# Side-chain replacements in a minibinder against a DUF3224 protein

The target was a DUF3224 domain-containing protein from Pseudomonadota, or possibly one domain of it: MEPTMNDTRTTTHAIATVVVTRSEAKPYDESSHPALFEIALTETFTGDVEAESEVRALQARRADGSASMVSMQRVRGTLSGRRGSFVLQGSEIIQNGRIEAAWFVVPGSGTGDLSGLHGEGGFEGEFGKSSDATLDYGFT

The starting design was a 67-residue minibinder: SADDLIDILMHGPPPEQEALVDKIKELVRKGLTPEEREKSVEELMEEFDISEEEARKLLDFVIAMMQ

In silico complex, binder last:
């Protein structure tokens, strides 16, 4: 008898506002297009996630404002009242003033009350506006 | 620097900075006049504590993103 897949696929939807509190963007290759940057960010999450994070990212940026980025961040605080930390691996594309970002919980990265955390989320938005970021998560 | 601020705007600025950027976006949509351009540069300089050169780079980026 196979277990029902519906029960093992149940996730909880979390929403939080993300605000960048500091960014340092350092070009490391401007010899060609797109230009490449190393980025260090700090962020705060408010909402279903109450946390701070430190982000390291690599970004390709064009003069027309389009960009592509990959990142790693450690989030420390609470997720829906559970205290701990976890790592998000993410990517984003910016084109025509639109931002599409996606992330997932790095397997095995949850600590404390977040041990066994898995999930994925992201946001879609407009440059220059804060957006609600999402995570659909569960525990193994 | 202007590069740092561009990245902040890509990732979610704090509310007071978002409000100024929204105002500037609306001016650009309506056809930013030379007087409005100079006032926007001054406001960016004050809000972000940056030089005139950096504020002009930031404003040009905002204009480019809207096209």
């Amino acid at each position: 008898m196979e277990p029902t897949m519906n029960d093992t696929r149940t996730t909880t939807h979390a929403i939080a506002t993300v605000v960048v509190t500091r960014s340092e963007a350092k070009p490391y290759d401007e010899s060609s297009h797109p230009a490449l940057f190393e980025i260090a960010l700090t962020e705060t999450f408010t909402g279903d996630v109450e946390a701070e994070s430190e982000v390291r990212a690599l970004q390709a940026r064009r003069a027309d404002g389009s960009a592509s980025m990959v990142s790693m961040q450690r989030v420390r605080g609470t997720l829906s009242g559970r205290r701990g930390s976890f790592v998000l691996q993410g990517s984003e594309i910016i084109q025509n003033g639109r931002i599409e970002a996606a992330w997932f919980v790095v397997p095995g990265s949850g600590t404390g009350d977040l041990s066994g955390l898995h999930g994925e989320g992201g946001f879609e938005g407009e440059f220059g506006k804060s957006s609600d970021a999402t995570l659909d998560y569960g525990f193994t | 620097s202007a590069d740092d601020l561009i990245d902040i705007l890509m990732h979610g600025p704090p509310p007071e900075q978002e409000a100024l950027v929204d105002k500037i976006k609306e001016l650009v949509r309506k056809g930013l006049t030379p007087e409005e351009r100079e006032k926007s540069v001054e406001e960016l300089m004050e809000e972000f504590d940056i030089s005139e050169e950096e504020a002009r780079k930031l404003l040009d980026f905002v204009i480019a993103m809207m096209q």

The site spanned several target strands and neighbouring loops. In the starting model, binder helix 1 lay across the strands, with D3 forming a salt bridge to target R61 and H11 hydrogen bonding to target E92. The backbones of binder L9 and G12 bonded to those of target G128 and V20, respectively. Helix 2 made salt bridges to target E126 and K129, while helix 4 rested against target G65 and F127.

All structures and binding outcomes here were computational estimates, and none was measured. Each candidate was built from the best design so far, the incumbent, and compared with it.

## H11R + P13Y + K25R

H11R + P13Y + K25R was predicted to bind worse than the starting design. Binder H11 had bonded to target E92, P13 had touched target G128, and K25 had engaged target E126 and F127. The candidate could not be placed reliably, so the effects of the three larger side chains remained unclear.

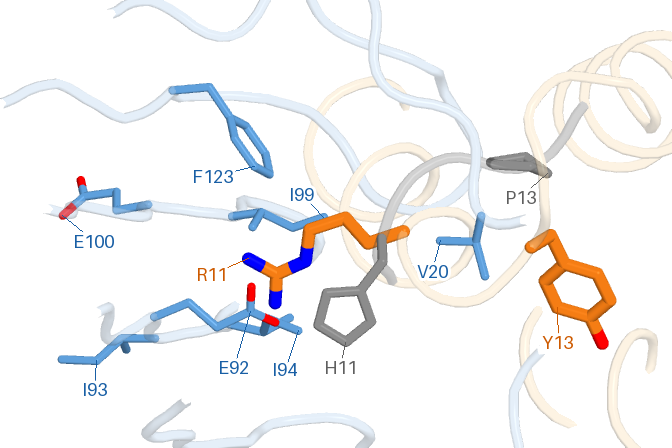
H11R and P13Y overlaid on the incumbent's pose near target V20, E92 and F123, with old side chains gray, new ones orange and target residues blue. Throughout, dashed lines are the polar contacts of just the one model drawn; a bond that most other predictions lack is treated as absent in the text.

## D4W + D7F + P13Q + K25Y

With D4W + D7F + P13Q + K25Y, the candidate ranked lower. Aromatic rings replaced the binder aspartates that had bonded to target A25, S23 and Q59, as well as the lysine paired with target E126. Lost polar bonds or added bulk may have been responsible, but the model was too uncertain to distinguish them.

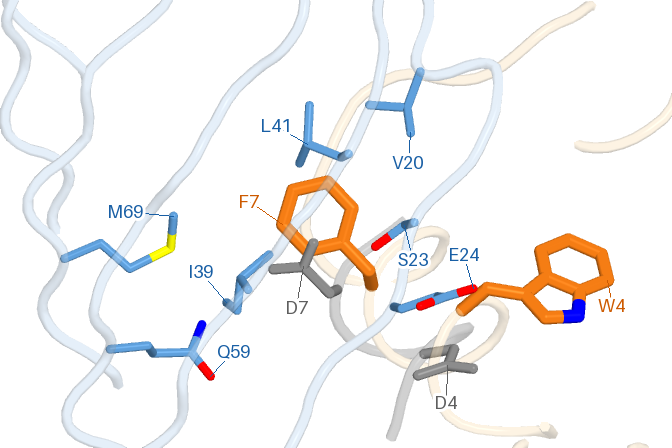
D7F and D4W with target S23, E24, I39 and Q59.

## I8V + E18D + V21A + K25R

I8V + E18D + V21A + K25R came out behind in the prediction. Although conservative, these replacements shortened binder I8, which had met target S23, and E18, which had reached target K129 and S130. Reduced reach was a plausible cause, though no dependable pose emerged to support it.

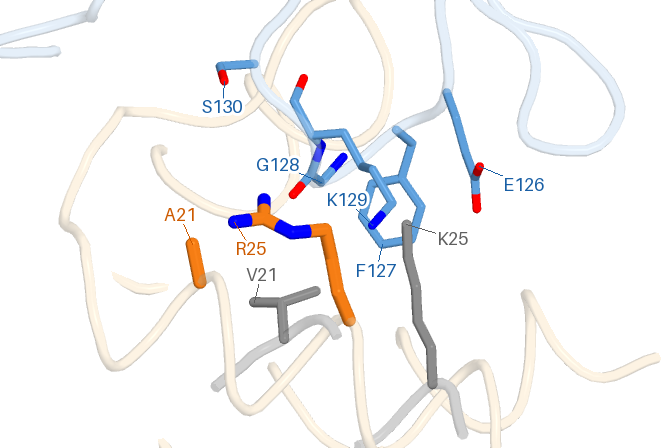
K25R and V21A superimposed on the incumbent's pose beside target E126, F127 and G128.

## G12I + V21I + I63M + M65Q

The combination G12I + V21I + I63M + M65Q was predicted to destabilize the complex. Binder G12 had made a backbone bond with target V20, and M65 had lain against target G65, G97 and F127. Isoleucine allows fewer backbone conformations than glycine and may have strained the loop, but the new arrangement was unresolved and no replacement could be singled out.

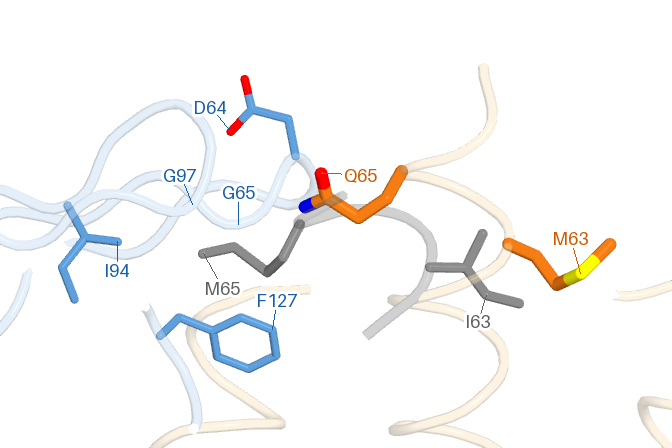
M65Q and I63M laid onto the incumbent's pose near target D64, G65, G97 and F127.

## D4N + D22E + F61M + M65V

D4N + D22E + F61M + M65V was predicted to impair binding, leaving the starting design as the incumbent. Binder F61 and M65 had both covered target G65 and F127, and D22 had paired with target K129. Smaller side chains on helix 4 might have loosened that packing, although the candidate's placement was too doubtful to tell.

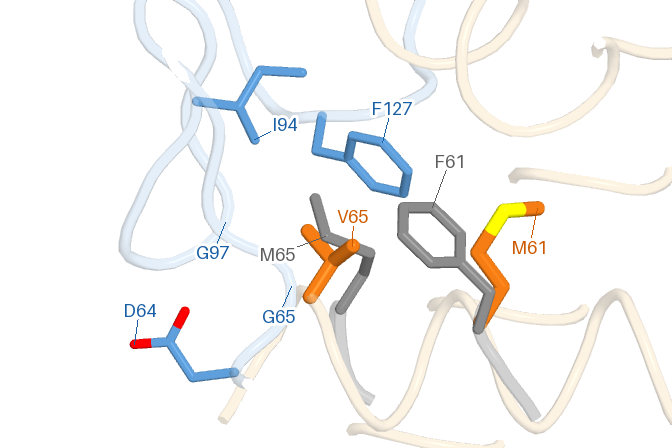
M65V and F61M with target G65, G97 and F127.

## D7T

The single replacement D7T was predicted to improve binding and was carried forward. In helix 1, the aspartate had touched target I39 and hydrogen bonded to target S23 and Q59. Threonine kept the I39 contact and bonded to target R61 instead. Its methyl and hydroxyl groups probably suited this partly nonpolar surface better than a carboxylate, which is costly to remove from water.

Elsewhere, the backbone of binder D4 gained a bond to target S23 and binder V21 settled against target G128, while binder P14 lost contact with target V19.

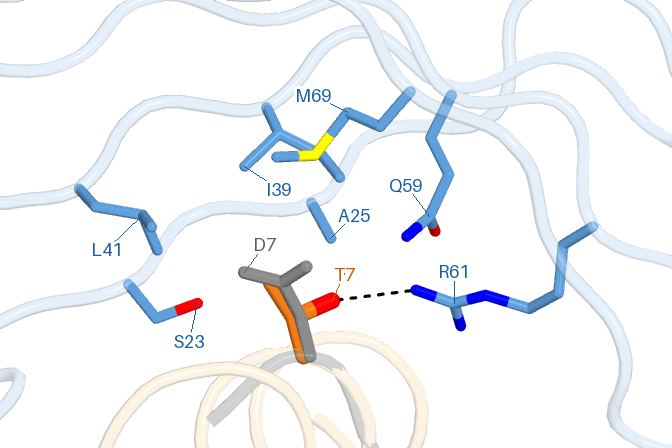
D7T among target S23, I39, Q59 and R61.

## G12F

G12F ranked far lower than the incumbent carrying D7T. The glycine, in the loop after helix 1, had bonded through its backbone to target V20. No reliable pose was found with phenylalanine, so the contacts offered no explanation beyond suggesting that this particular sequence accommodated the ring poorly.

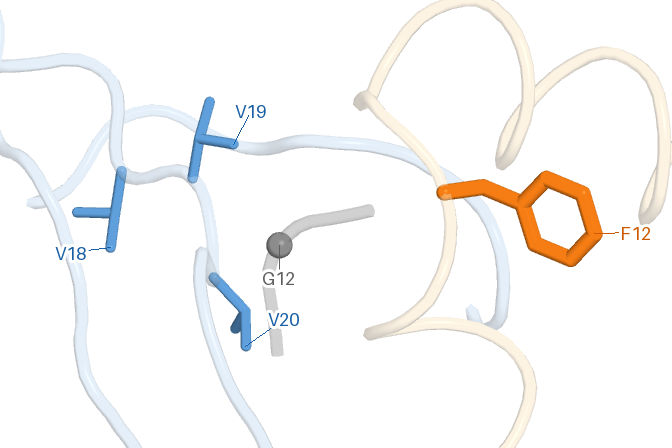
G12F overlaid on the incumbent's pose beside target V18, V19 and V20.

## M65Q

M65Q left predicted binding about the same, and the incumbent was retained. In helix 4, methionine had contacted target G65 and F127. Glutamine preserved both contacts, reached target G97 and hydrogen bonded to the backbone of target G65. The new bond may only have repaid the cost of partly burying a polar amide.

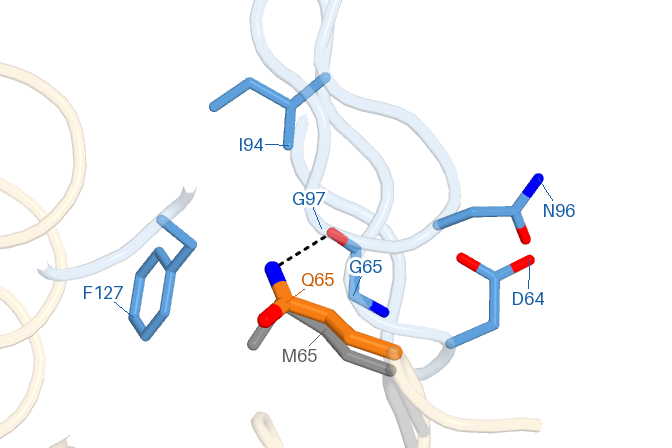
M65Q with target G65, G97 and F127.

## I8E + P13K + M65A

The prediction put I8E + P13K + M65A far behind. In the incumbent, binder I8 lay against target V20 and S23, P13 against target G128 and K129, and M65 against target G65 and F127. Introducing charge at two positions and truncating the third probably removed useful nonpolar packing, though the resulting complex could not be modelled with confidence.

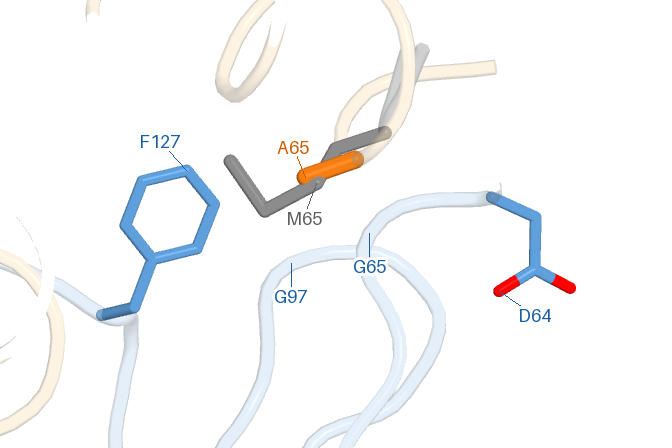
M65A with target D64, G65, G97 and F127.

## D4S + T7V + V21I

D4S + T7V + V21I was predicted to bind worse. Binder S4 bonded to the backbone of target S23 and A25 but no longer touched target E24. Binder V7 added packing with target L41 while giving up threonine's bond to target R61, and I21 kept target G128 but lost F127.

Binder L9 and E18 also ceased to pack against target G128 and K129, respectively. The losses were thus spread across the interface and could not be assigned to the missing threonine hydroxyl alone.

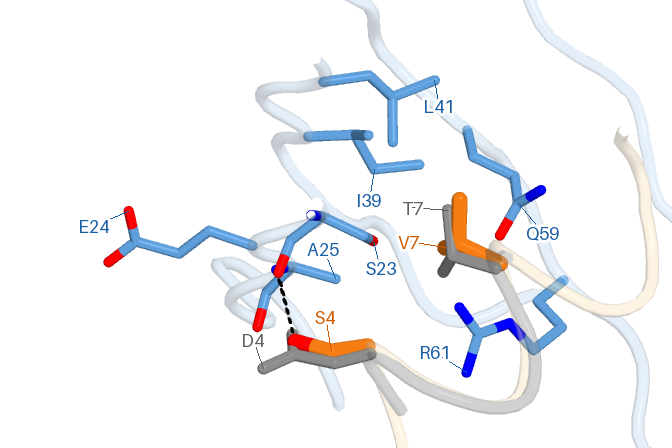
T7V and D4S with target S23, A25, I39, L41 and R61.

## H11F

H11F ranked about level with the incumbent and was not adopted. Histidine had touched target L41 and M69 and hydrogen bonded to target E92. Phenylalanine lay against M69 and E92 without that bond, while binder M10 gained contact with target Q59. In this background, ring packing apparently made up for the polar interaction.

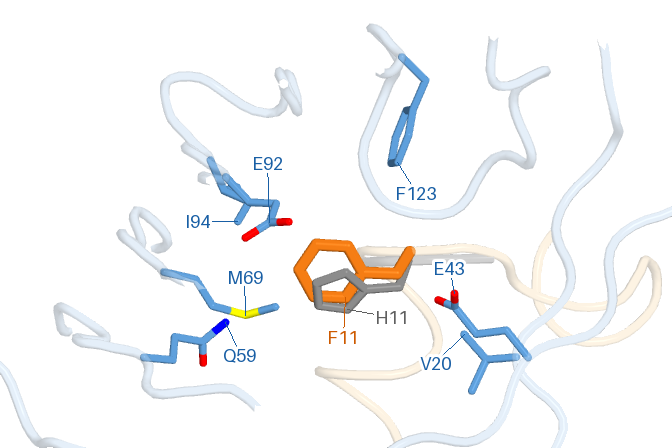
H11F with target Q59, M69 and E92.

## L9W + A64I + M65Q

L9W + A64I + M65Q was predicted to bind far better and became the incumbent. Binder W9 retained the contact with target F127 and the backbone bond to target G128. On helix 4, I64 presented a larger side chain to target D64, and Q65 bonded to the backbones of both target G65 and G97. Binder T7 also gained contact with target L41.

An amide is a natural partner for exposed loop backbone, yet M65Q alone had been neutral. The gain therefore seemed to require at least one of the other replacements, perhaps through better seating of helix 4.

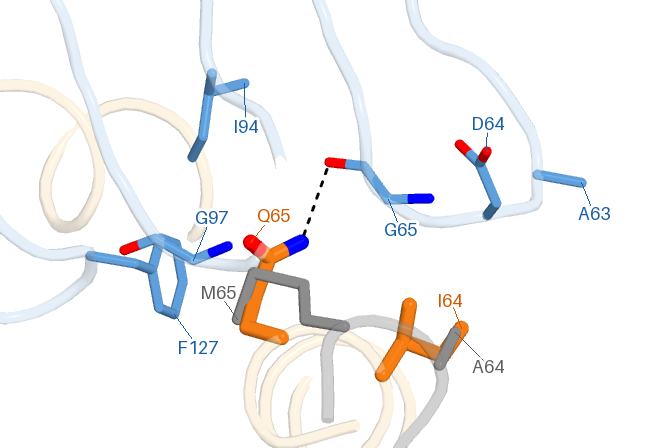
M65Q and A64I with target D64, G65, G97 and F127.

## I8S + W9A + M10Y + P13A

I8S + W9A + M10Y + P13A came out behind in the prediction. Binder S8 lost target S23, although A9 kept the tryptophan's partners. Binder Y10 left target Q59 and reached G97 and R98, and A13 added a backbone bond to target K129.

Binder H11 and E18 gained other contacts but lost their respective bonds to target E92 and the backbone of target S130. The new interactions apparently did not compensate for these losses and the smaller nonpolar side chains.

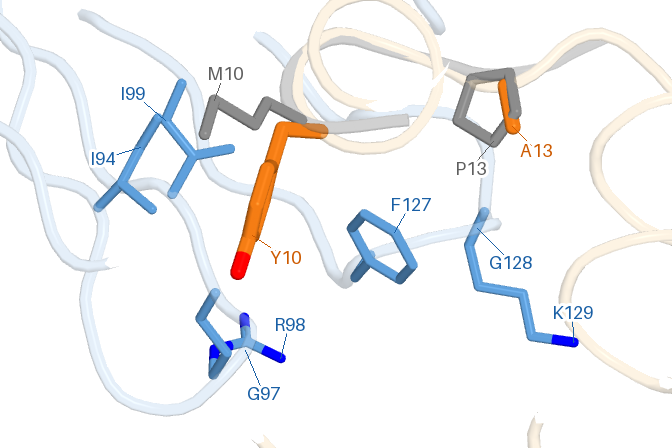
M10Y and P13A with target I94, G97, R98, F127 and K129.

## I6K + T7I + P14V

I6K + T7I + P14V was predicted to destabilize the complex greatly. Binder I6 had only grazed target R61 and F127, whereas T7 had met target I39 and L41, and P14 had met target V19. A lysine near target R61 could have been repelled, and removing proline could have loosened the loop. Without a trustworthy pose, both remained conjectures.

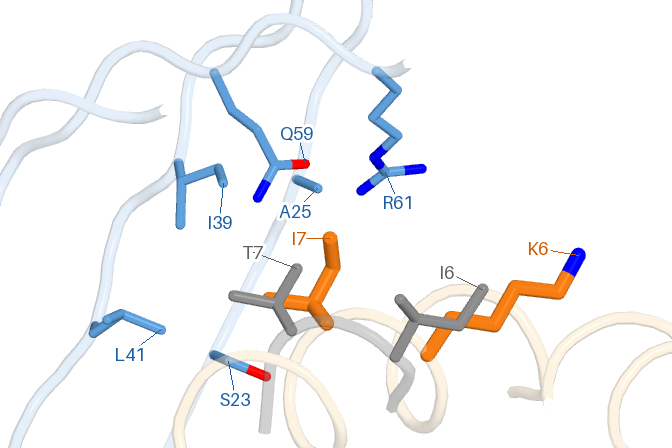
T7I and I6K with target I39, L41, Q59 and R61.

## M10Q + H11Y + E18P + D22E

The candidate carrying M10Q + H11Y + E18P + D22E ranked far lower. Binder M10 had nestled among target Q59, I94 and F127, a largely nonpolar setting less suited to glutamine. Proline could not reproduce the side-chain bonds from binder E18 to target S130 and might also have distorted helix 2. The candidate's own contacts could not be established.

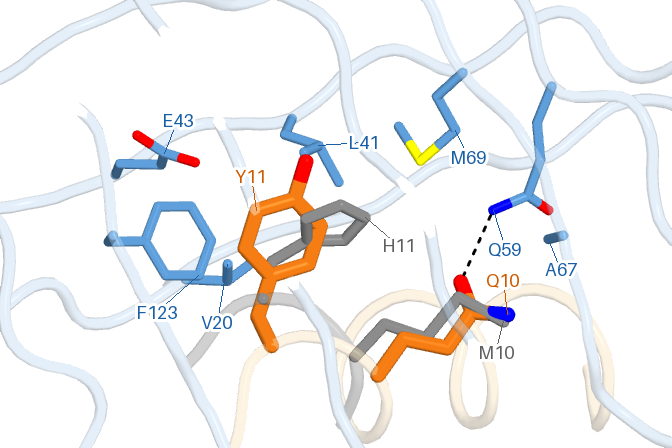
H11Y and M10Q with target L41, Q59, M69 and F123.

## W9L + G12F + P14T + Q17E

W9L + G12F + P14T + Q17E was predicted to stabilize the complex, and all four replacements were carried forward. Binder F12 kept the backbone bond to target V20 and spread its ring over target V18, V19, V20, E43 and F123, a mostly hydrophobic patch that glycine could not fill. The restored L9 regained packing with target G128. Binder T14 scarcely reached target V19, and position 17 still had no persistent partner. Smaller shifts included new contact between binder P13 and target S130, and the separation of binder T7 and H11 from target L41.

Because G12F alone had ranked far lower in an earlier background, the ring's value seemed to depend on context. Removing P14 may have let the loop adjust, but no candidate isolated that effect.

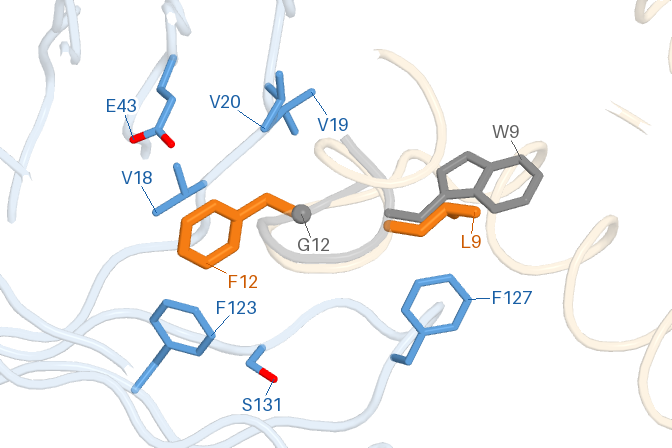
G12F and W9L with target V18, V19, V20, E43, F123 and F127.

## D3E + F12E + F61L + I64K

D3E + F12E + F61L + I64K was predicted to impair binding severely. Binder F12 gave way to a carboxylate that would have faced the target's valines and acidic E43, probably an unfavourable setting. The other replacements altered the partners of target R61, F127 and D64, however, and the uncertain pose left their contributions unknown.

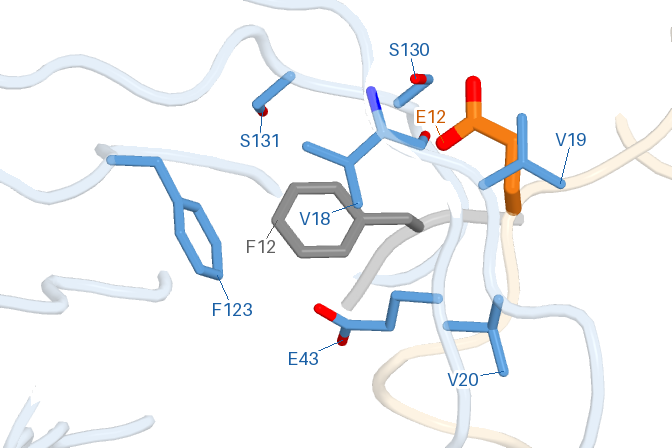
F12E superimposed on the incumbent's pose near target V18, V20, E43 and F123.

## E18N

On its own, E18N ranked lower. In helix 2, glutamate had lain along target K129 and bonded to the backbone of target S130. Asparagine still bonded to S130 but lost K129, and binder P13 parted from target S130, although binder H11 regained target L41. Glutamate's greater length, and perhaps its negative charge beside the lysine, appeared to suit this loop.

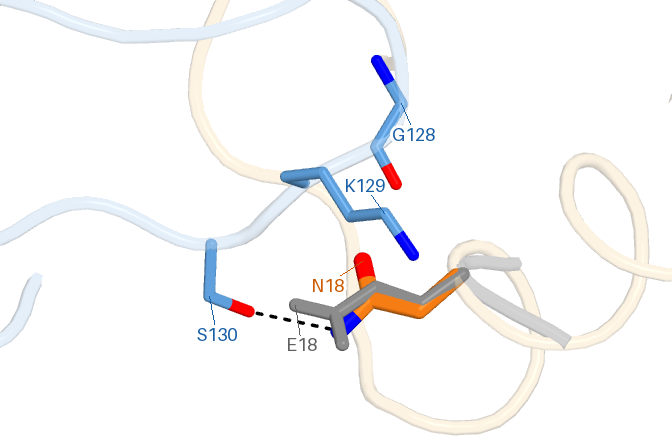
E18N with target G128, K129 and S130.

## L9A + H11F + F61W

L9A + H11F + F61W came out far behind in the prediction. Binder A9 retained only its backbone bond to target G128. Binder F11 reached target I99 and F123 but could not hydrogen bond to target E92, and W61 kept target F127 while losing target G65.

Binder M10 and L58 also lost target F127, even as K25 and V62 gained it, and binder Q65 lost its bond to target G97. Since H11F alone had been neutral earlier, disturbed packing around target F127 was the likelier cause.

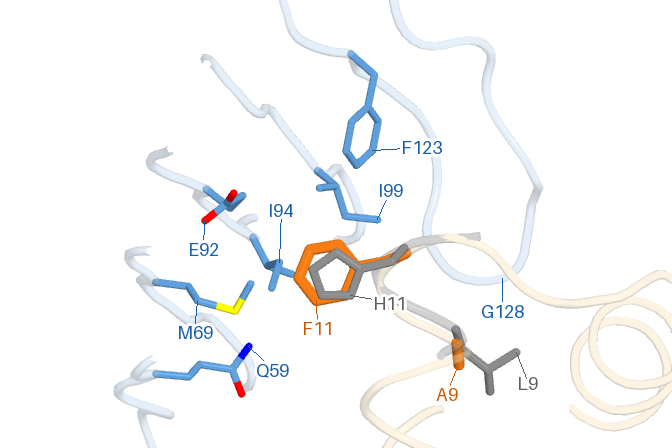
H11F and L9A with target M69, E92, I99, F123 and G128.

## The resulting design and the preferences of the site

The best design arose from W9L + G12F + P14T + Q17E and was predicted to bind far better than the start, with a confidently modelled interface. Its net replacements were D7T + G12F + P14T + Q17E + A64I + M65Q.

Its sequence was: SADDLITILMHFPTPEEEALVDKIKELVRKGLTPEEREKSVEELMEEFDISEEEARKLLDFVIIQMQ

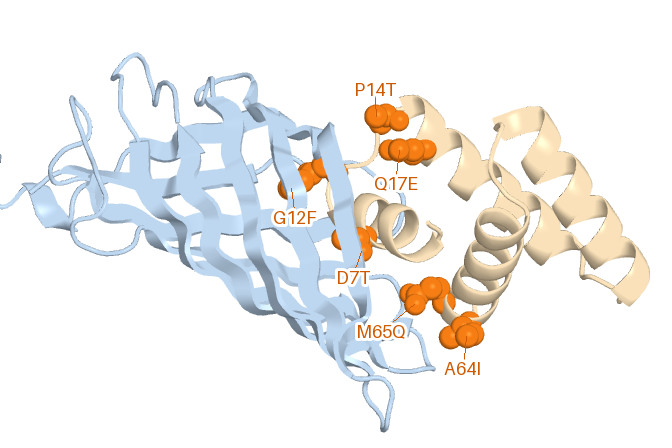
The final complex, with the target pale blue, the binder pale orange and side chains that differ from the start shown as orange spheres.

The predictions favoured a binder that surrounded target F127 with nonpolar side chains, here L9, M10, V21, L58 and F61, and made backbone bonds from positions 9 and 12 to target G128 and V20. Over the strands, they preferred threonine to aspartate at binder position 7, the only gain traced to a single replacement. Position 11 accepted histidine or, in an earlier background, phenylalanine. Phenylalanine at position 12 covered the patch around target V18 and F123, but was favoured only alongside other changes. The same qualification applied to binder I64 and Q65, which offered bulk and an amide to the target's loops.

At the edges, the favoured design kept complementary charges, with binder D3 against target R61, E18 and D22 beside target K129, and K25 against target E126. The predictions argued against shortening binder E18 to asparagine. More tentatively, because the evidence came from combined replacements, they also disfavoured adding charge at binder positions 6, 8, 12 or 13, trimming position 9 to alanine, and exchanging M10, P13 or F61.